Target, a RelE/ParE family toxin from a type II toxin-antitoxin system of Eggerthellaceae: MASDCVVLESAREEVEGIVEYLLAVSDGPSAARSFLDSFEALLREIAANPSLHALSRLPEIAALGYRAAFMGRYAVLYFERDGRVFVAHVFHQRRDYARLV

Starting binder, a nanobody (VHH): QVQLVESGGSLVQPGGSLRLSCAASGRTFSTKPIGWFRQAPGKEREFVAAISRLTGSTNYADSAKGRFTLSRDNTKNTVYLQMNSLKPDDTAVYYCAASRSYLTYDSEEDYGYWGQGTQVTVSS

This is the structural model for those sequences.
């Protein structure tokens, strides 16, 4: 990782799946590249300012300290612990985010 | 099914330059990162540098920063490591490897496919 964020295995698998999907359904690599560029930029942003985004609207998730950042059609769930940022999930808003919100 | 072949290893004088190549072959195009590692006699293999083939993002070990430069030729499916200002401490077998992940490529554990290595010797 190029940032101080820790991407948990759950989020890593979700990112890998999104990249694979975008490579499969798009003409060329530009959509996948843009997604990864945006994700890496978000990691730098939340590493510098973990409180930038609001807590999750789901009470149980918010009580655990999870915050939600939006990245185009995707939501990124993260939390801070012991001075480090942990990215727990990356979801497509229309399919996956509804289950958590 | 991915094969990685390093080339370009040679004997060079201190202060010299050398370019290593890592050619990926096989049926599957992969856009996963390529990393370079090196192993000197009696030492553990260490990370040198890596490049995302998808985004072009690079990461360099402290020992390589400022002296080594990664680049990619998309038409040849090849990654290059340009090594300048070579020192005797750079003497090692250099390996290229492909990551299992589009996202993580900073440590040896991230890599699943390895080349056979190419010898770089820096000596007067």
């Amino acid at each position: 990782m190029a940032s101080d964020c820790v991407v948990l295995e759950s989020a890593r698998e979700e990112v890998e799946g999104i990249v694979e999907y975008l490579l499969a359904v798009s003409d060329g690599p530009s959509a996948a590249r843009s997604f990864l560029d945006s994700f890496e930029a978000l990691l730098r942003e939340i590493a510098a300012n973990p409180s930038l985004h609001a807590l999750s609207r789901l009470p149980e998730i918010a009580a655990l300290g999870y915050r939600a950042a939006f990245m185009g059609r995707y939501a990124v769930l993260y939390f801070e612990r012991d001075g480090r940022v942990f990215v727990a999930h990356v979801f497509h808003q229309r399919r996956d985010y509804a289950r958590l919100v | 099914q991915v094969q990685l072949v390093e080339s370009g290893g040679s004997l060079v004088q201190p202060g010299g330059s050398l370019r290593l190549s890592c050619a990926a072959s096989g049926r599957t195009f992969s856009t996963k990162p390529i990393g370079w590692f090196r192993q000197a006699p009696g030492k553990e293999r260490e990370f040198v540098a890596a490049i995302s083939r998808l985004t072009g993002s690079t990461n360099y070990a402290d020992s390589a920063k400022g002296r080594f430069t990664l680049s990619r030729d998309n038409t040849k499916n090849t990654v290059y490591l340009q090594m300048n200002s070579l020192k005797p401490d750079d003497t090692a077998v250099y390996y290229c490897a492909a990551s299992r992940s589009y996202l993580t490529y900073d440590s040896e554990e991230d890599y699943g496919y390895w080349g056979q290595g190419t010898q770089v010797t820096v000596s007067s």

The site lay mainly on two helical stretches of the target. One carried the charged R12, E13, E16 and E20 alongside the nonpolar V19 and L23, and the other ran from P29 through A32, R33, L36 and F39 to E40. Residues are numbered sequentially along each chain, without an antibody numbering scheme.

In the starting binder, L54 and T55 of CDR2 rested on the second stretch. In CDR3, S101 and Y102 engaged the first, while L103 reached target V7 and F39. All structures and binding outcomes here were computed, and none was measured. Each mutant was compared with its parent, the best design up to that point.

## Mutant 1: L54F

Binder L54 lay against target P29, A32 and R33, with a backbone hydrogen bond to R33. In the L54F variant, the predicted interaction was far weaker than in the parent. No reliable binding arrangement emerged, possibly because a rigid ring could not fit where leucine sat close to the helix. L54 was retained.

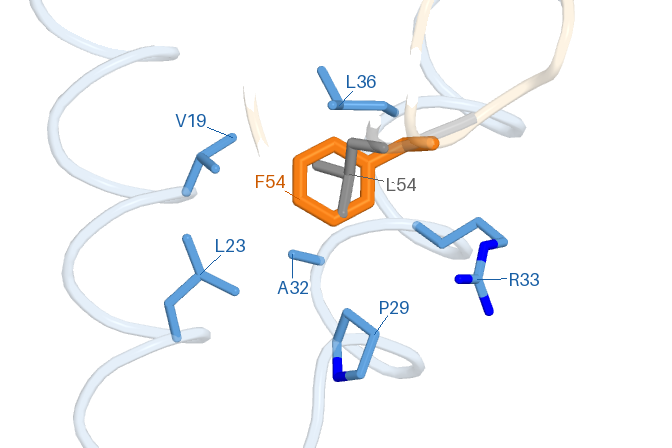
L54F near target P29, A32, R33 and L36, with the old side chain gray, the new one orange and target residues blue. In every panel, a dashed line is a polar contact in that particular model; the text follows the consensus of the predictions, so the two can differ.

## Mutant 2: S101H

Binder S101 formed a hydrogen bond with target E16. Bearing the S101H substitution, the binder was predicted to bind more strongly. The histidine hydrogen-bonded to target R12 instead, and its greater reach may have helped in this version of the loop. This mutant became the parent.

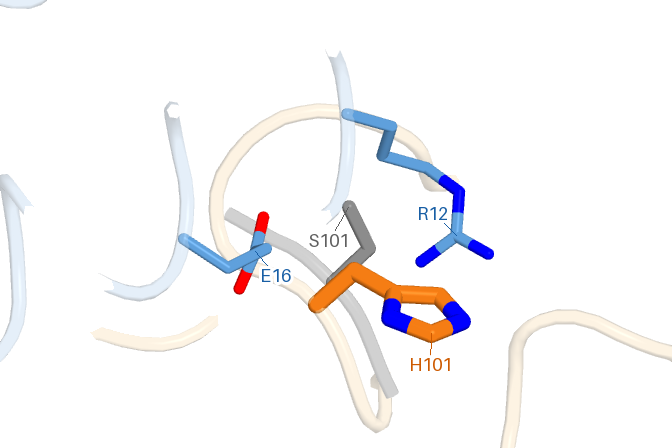
S101H beside target R12 and E16.

## Mutant 3: K32R

In the parent, K32 of CDR1 made a salt bridge with target E20. When K32R was applied, predicted binding fell sharply. The arginine found no stable partner, and the binder shifted. Binder T31 now met target L23, among other new contacts, but L54 left target A32 and H101 lost its bond to target R12. Although the charge was conserved, the broader guanidinium group apparently could not reproduce the geometry of lysine. K32 was retained.

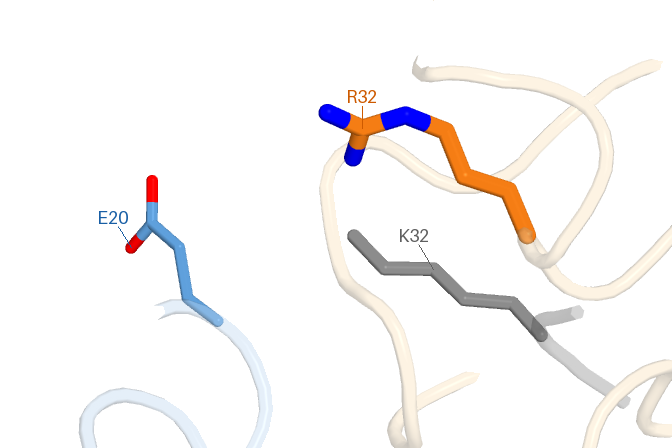
K32R shown with target E20.

## Mutant 4: Y102F/T104W/Y105S

Binder Y102 lay along target E16, V19, E20 and L23, hydrogen-bonding to E20 and, through its backbone, to E16. Binder T104 touched target R12, and Y105 had no consistent partner. Carrying Y102F/T104W/Y105S, the binder formed a stronger predicted interaction than the parent.

F102 gave up target E20 but kept the other contacts, W104 reached target A2, and S105 grazed target R12. Binder K32 now paired with target E16, and T55 met target R33. Binder H101 stayed against target R12 without its hydrogen bond, and L103 lost a backbone bond to target E16. The loop may have settled into a better overall fit, but no single substitution could be credited. All three were carried forward.

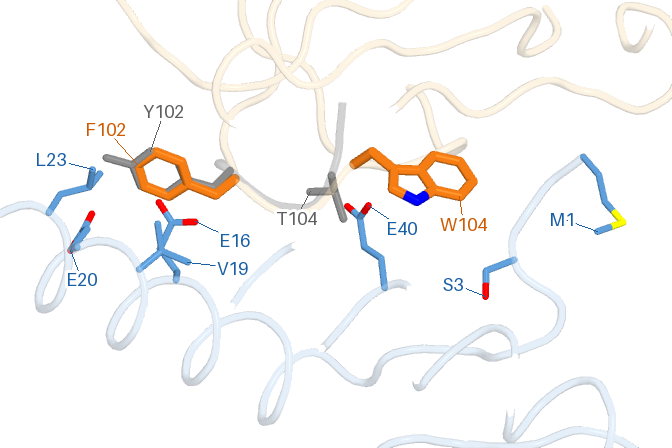
Y102F and T104W among target M1, S3, E16, V19, E20, L23 and E40.

## Mutant 5: D110Y

Binder D110 had no lasting contact with the target. In the D110Y variant, predicted binding was about as strong as in the parent. The tyrosine leaned against target R12, a common pairing of ring and guanidinium group, but this added contact brought no evident benefit. The parent was kept.

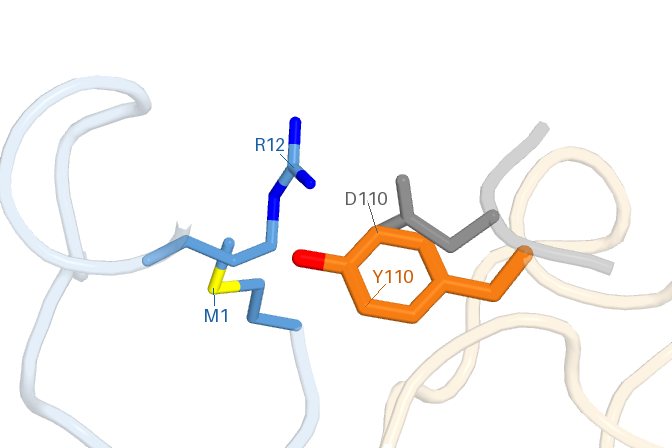
D110Y shown with target M1 and R12.

## Mutant 6: L103W/W104Y/D106V

Binder L103 contacted target V7, F39 and E40, while W104 and D106 both touched target A2. With L103W/W104Y/D106V, the binder was predicted to bind far less strongly, and it could not be placed reliably on the target. Tryptophan may have been too large for the space that L103 filled, although either of the other substitutions could have contributed. None was kept.

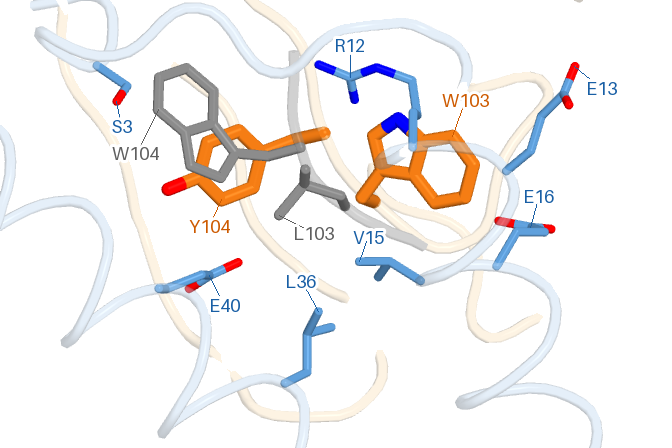
L103W and W104Y laid onto the parent's pose, near target S3, R12, E13, V15, E16, L36 and E40.

## Mutant 7: R100Y/H101G/S105D

Binder H101 rested against target R12, while R100 brushed target E16 and S105 brushed target R12. Applying R100Y/H101G/S105D lowered predicted binding greatly, leaving no well-defined complex. The substitutions made CDR3 more negative beside an acidic helix, and glycine would also have loosened the loop. Either effect was plausible, but they could not be separated. The parent stood.

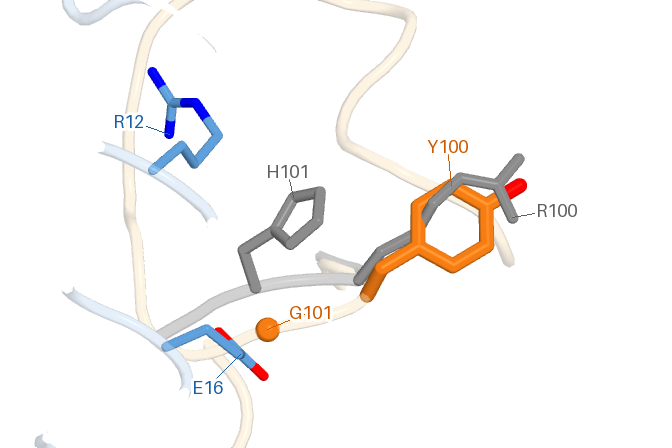
R100Y and H101G superimposed on the parent's pose, with target R12 and E16.

## Mutant 8: F102L

Binder F102 covered target E16, V19 and L23 and made a backbone hydrogen bond to E16. Carrying F102L, the binder formed a much weaker predicted interaction than the parent.

The leucine kept target E16 and V19 but traded L23 for L36. Binder W104 gained a backbone bond to target M1, whereas the K32 salt bridge to target E16 and a hydrogen bond from binder S57 to target E40 both disappeared. Hydrophobicity alone thus seemed insufficient, and a broad ring was probably needed to span the helix as far as L23. F102 was retained.

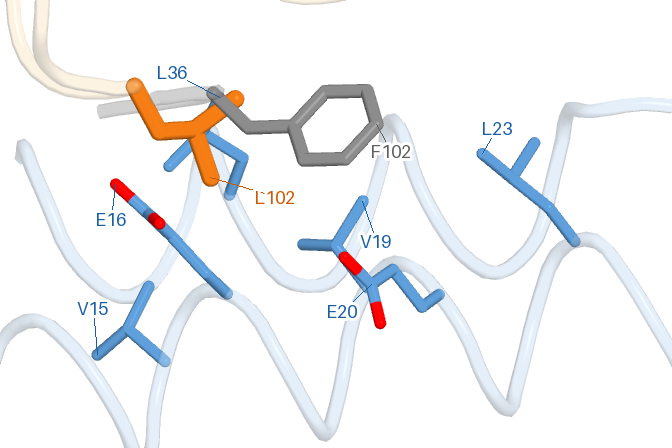
F102L among target V15, E16, V19, E20, L23 and L36.

## Mutant 9: L54N/F102M/S105I

Binder L54 sat against target A32 and R33, F102 covered target E16, V19 and L23, and S105 lay at the edge of target R12. In the L54N/F102M/S105I variant, predicted binding was far weaker, and no dependable model of the complex resulted. Making position 54 polar while removing the ring at 102 may have undermined the hold on both helices, though the individual effects remained unknown. The mutant was discarded.

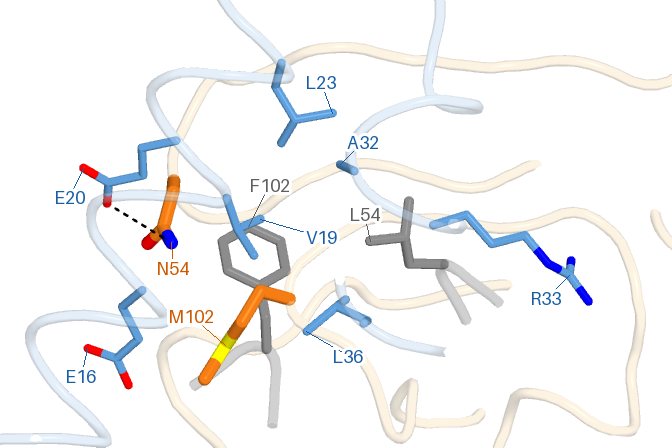
F102M and L54N with target E16, V19, E20, L23, A32, R33 and L36.

## Mutant 10: L103N

Binder L103 nestled against target V7, F39 and E40. Bearing L103N, the binder was expected to bind far less strongly, and its position on the target became uncertain. Asparagine is close to leucine in size, which pointed to polarity as the cause. An amide next to valine and phenylalanine would give up water without finding good hydrogen-bond partners. L103 was retained.

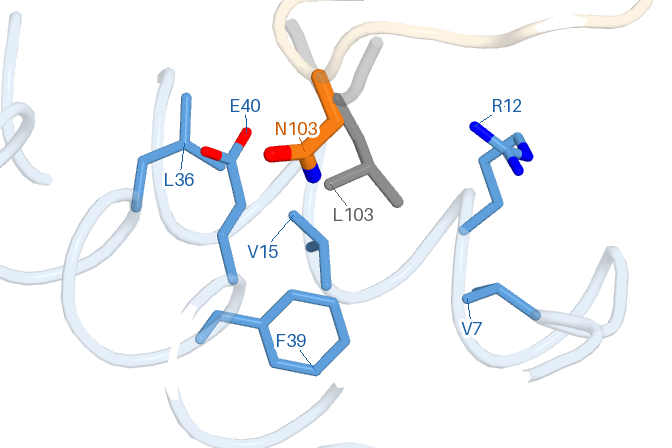
L103N laid onto the parent's pose, among target V7, R12, V15, L36, F39 and E40.

## Mutant 11: N59D

Binder N59, in CDR2, had no persistent target contact. When N59D was introduced, predicted binding went down. The aspartate only skimmed target M1 and S3. Binder L54 gained contact with target L36, and T55 left target R33 while forming a hydrogen bond to E40. A new negative charge in the vicinity of target E40 may have been unfavorable, but the contacts gave no clear explanation. N59 was retained.

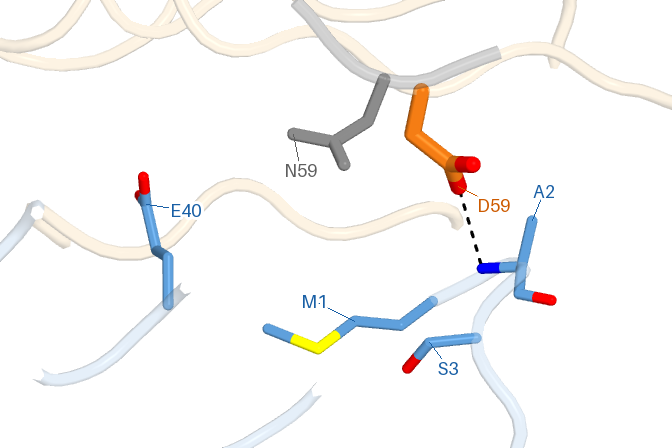
N59D shown with target M1, A2, S3 and E40.

## Mutant 12: H101S

Binder H101 lay against target R12, and H101S restored the starting residue. Carrying this substitution, the binder roughly matched the parent in predicted binding. The serine touched target R12 and E16 only lightly, while binder L103 gained contacts with target R12 and V15 that may have compensated. The earlier advantage of histidine therefore seemed to depend on the surrounding loop, which had since changed. The parent kept H101.

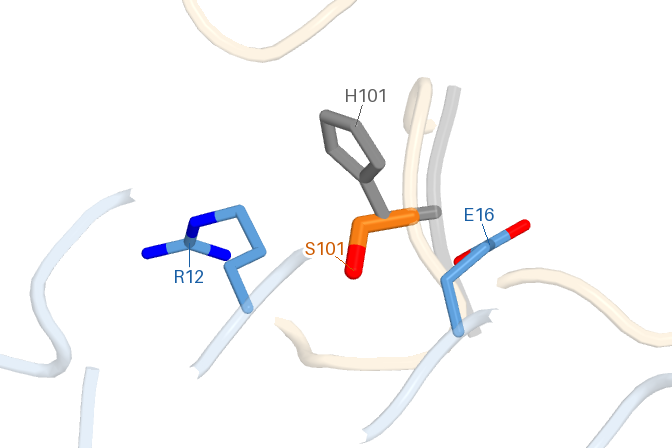
H101S beside target R12 and E16.

## Mutant 13: K32Y/T55Y/D106E

Binder K32 formed a salt bridge with target E16, T55 contacted target R33, L36 and D37, and D106 touched target A2. In the K32Y/T55Y/D106E variant, the predicted interaction was far weaker, with no credible docked arrangement. Tyrosine at 32 could not form the salt bridge, and tyrosine at 55 may have crowded the helix, but neither was tested alone. All three substitutions were dropped.

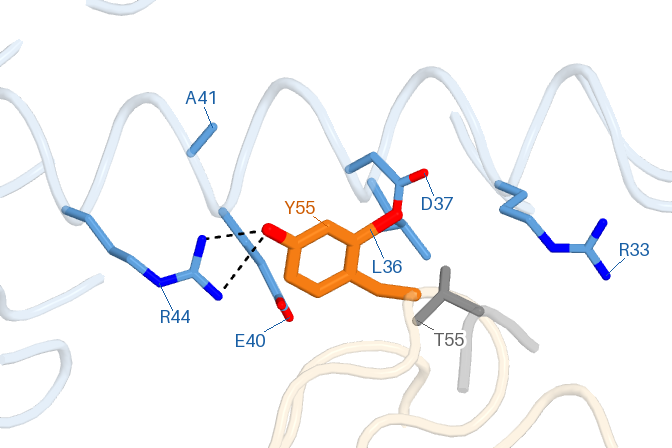
T55Y near target R33, L36, D37, E40, A41 and R44.

## Mutant 14: F102W

The ring of binder F102 spanned target E16, V19 and L23. Bearing F102W, the binder was predicted to bind with essentially unchanged strength. Tryptophan preserved these contacts and the backbone bond to target E16, and added a hydrogen bond to target E20. The salt bridge from binder K32 was lost, perhaps offsetting that gain. The result supported a preference for an aromatic residue at 102, and the parent kept phenylalanine.

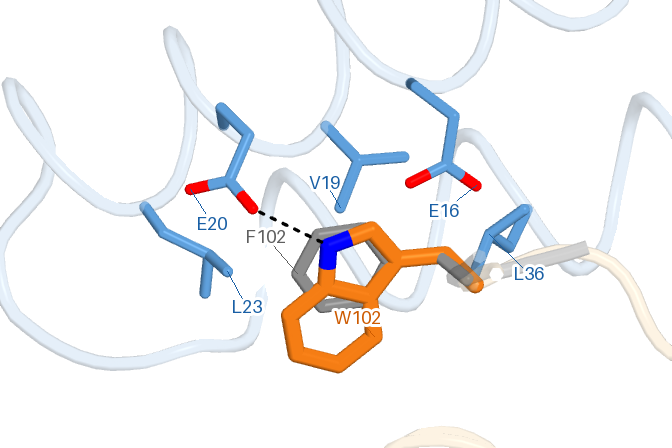
F102W among target E16, V19, E20, L23 and L36.

## Mutant 15: L54T/R100V/F102G

Binder L54 contacted target A32 and R33, R100 grazed target E16, and F102 lay over target E16, V19 and L23. With L54T/R100V/F102G applied, predicted binding dropped steeply, and no convincing complex formed. All three side chains had shrunk. Given the result with F102L, loss of the ring was a likely contributor, although this mutant did not isolate it. The parent was unchanged.

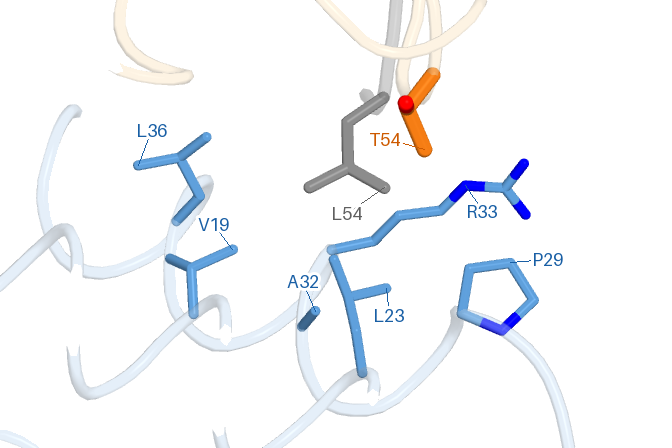
L54T overlaid on the parent's pose, with target V19, L23, P29, A32, R33 and L36.

## Mutant 16: D110N

Binder D110 made no regular contact with the target. Carrying D110N, the binder formed a stronger predicted interaction than the parent.

The asparagine itself only brushed target R12, and the gains appeared nearby. Binder H101 hydrogen-bonded to target E13 and met E16, while L103 made a backbone bond to target R12. Removing a negative charge may have let CDR3 settle closer to the acidic helix. Since D110Y had also removed that charge without benefit, the small size or hydrogen bonding of the amide probably mattered too. The substitution was kept.

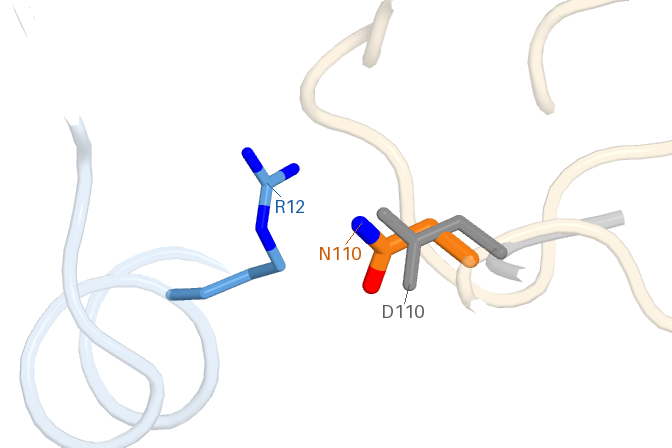
D110N shown with target R12.

## The resulting design

The best design overall was mutant 16: QVQLVESGGSLVQPGGSLRLSCAASGRTFSTKPIGWFRQAPGKEREFVAAISRLTGSTNYADSAKGRFTLSRDNTKNTVYLQMNSLKPDDTAVYYCAASRHFLWSDSEENYGYWGQGTQVTVSS

It differed from the start by S101H/Y102F/T104W/Y105S/D110N, all in CDR3. Its interface was modelled with confidence, and its predicted binding was far stronger than that of the starting nanobody.

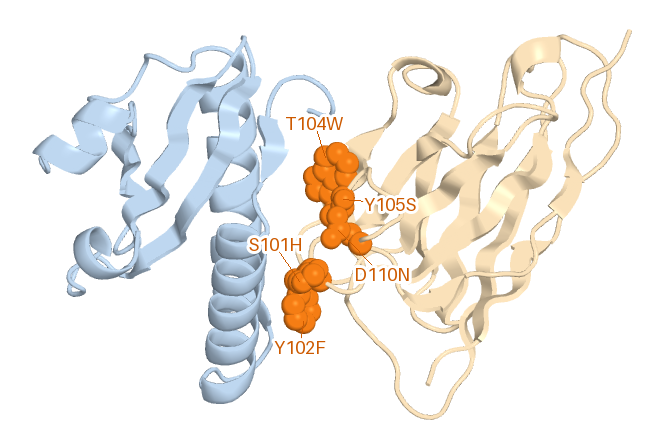
The whole final complex, with the target pale blue, the binder pale orange and side chains that differ from the start as orange spheres.

## What the target wanted

The predictions favored an aromatic ring at binder position 102, across target E16, V19 and L23, with phenylalanine and tryptophan serving about equally. They favored leucine at 103, against target V7 and F39, and leucine at 54, against target A32 and R33. Beside L54, the compact T55 contacted target R33, L36 and D37.

Around this core, the preferred design paired binder K32 with target E16, S57 with target E40, and H101 with target E13, although serine had served about as well at 101 in an earlier parent. Binder W104 touched target M1 and made a backbone bond to target R12, but its individual value was not established. At 110, the models preferred a small neutral amide to aspartate.

The predictions argued against phenylalanine at 54, leucine at 102, asparagine at 103, arginine at 32 and aspartate at 59. Every combined mutant that replaced L54, L103 or K32 also fared badly in the models, which favored preserving these anchors and refining the CDR3 residues around them.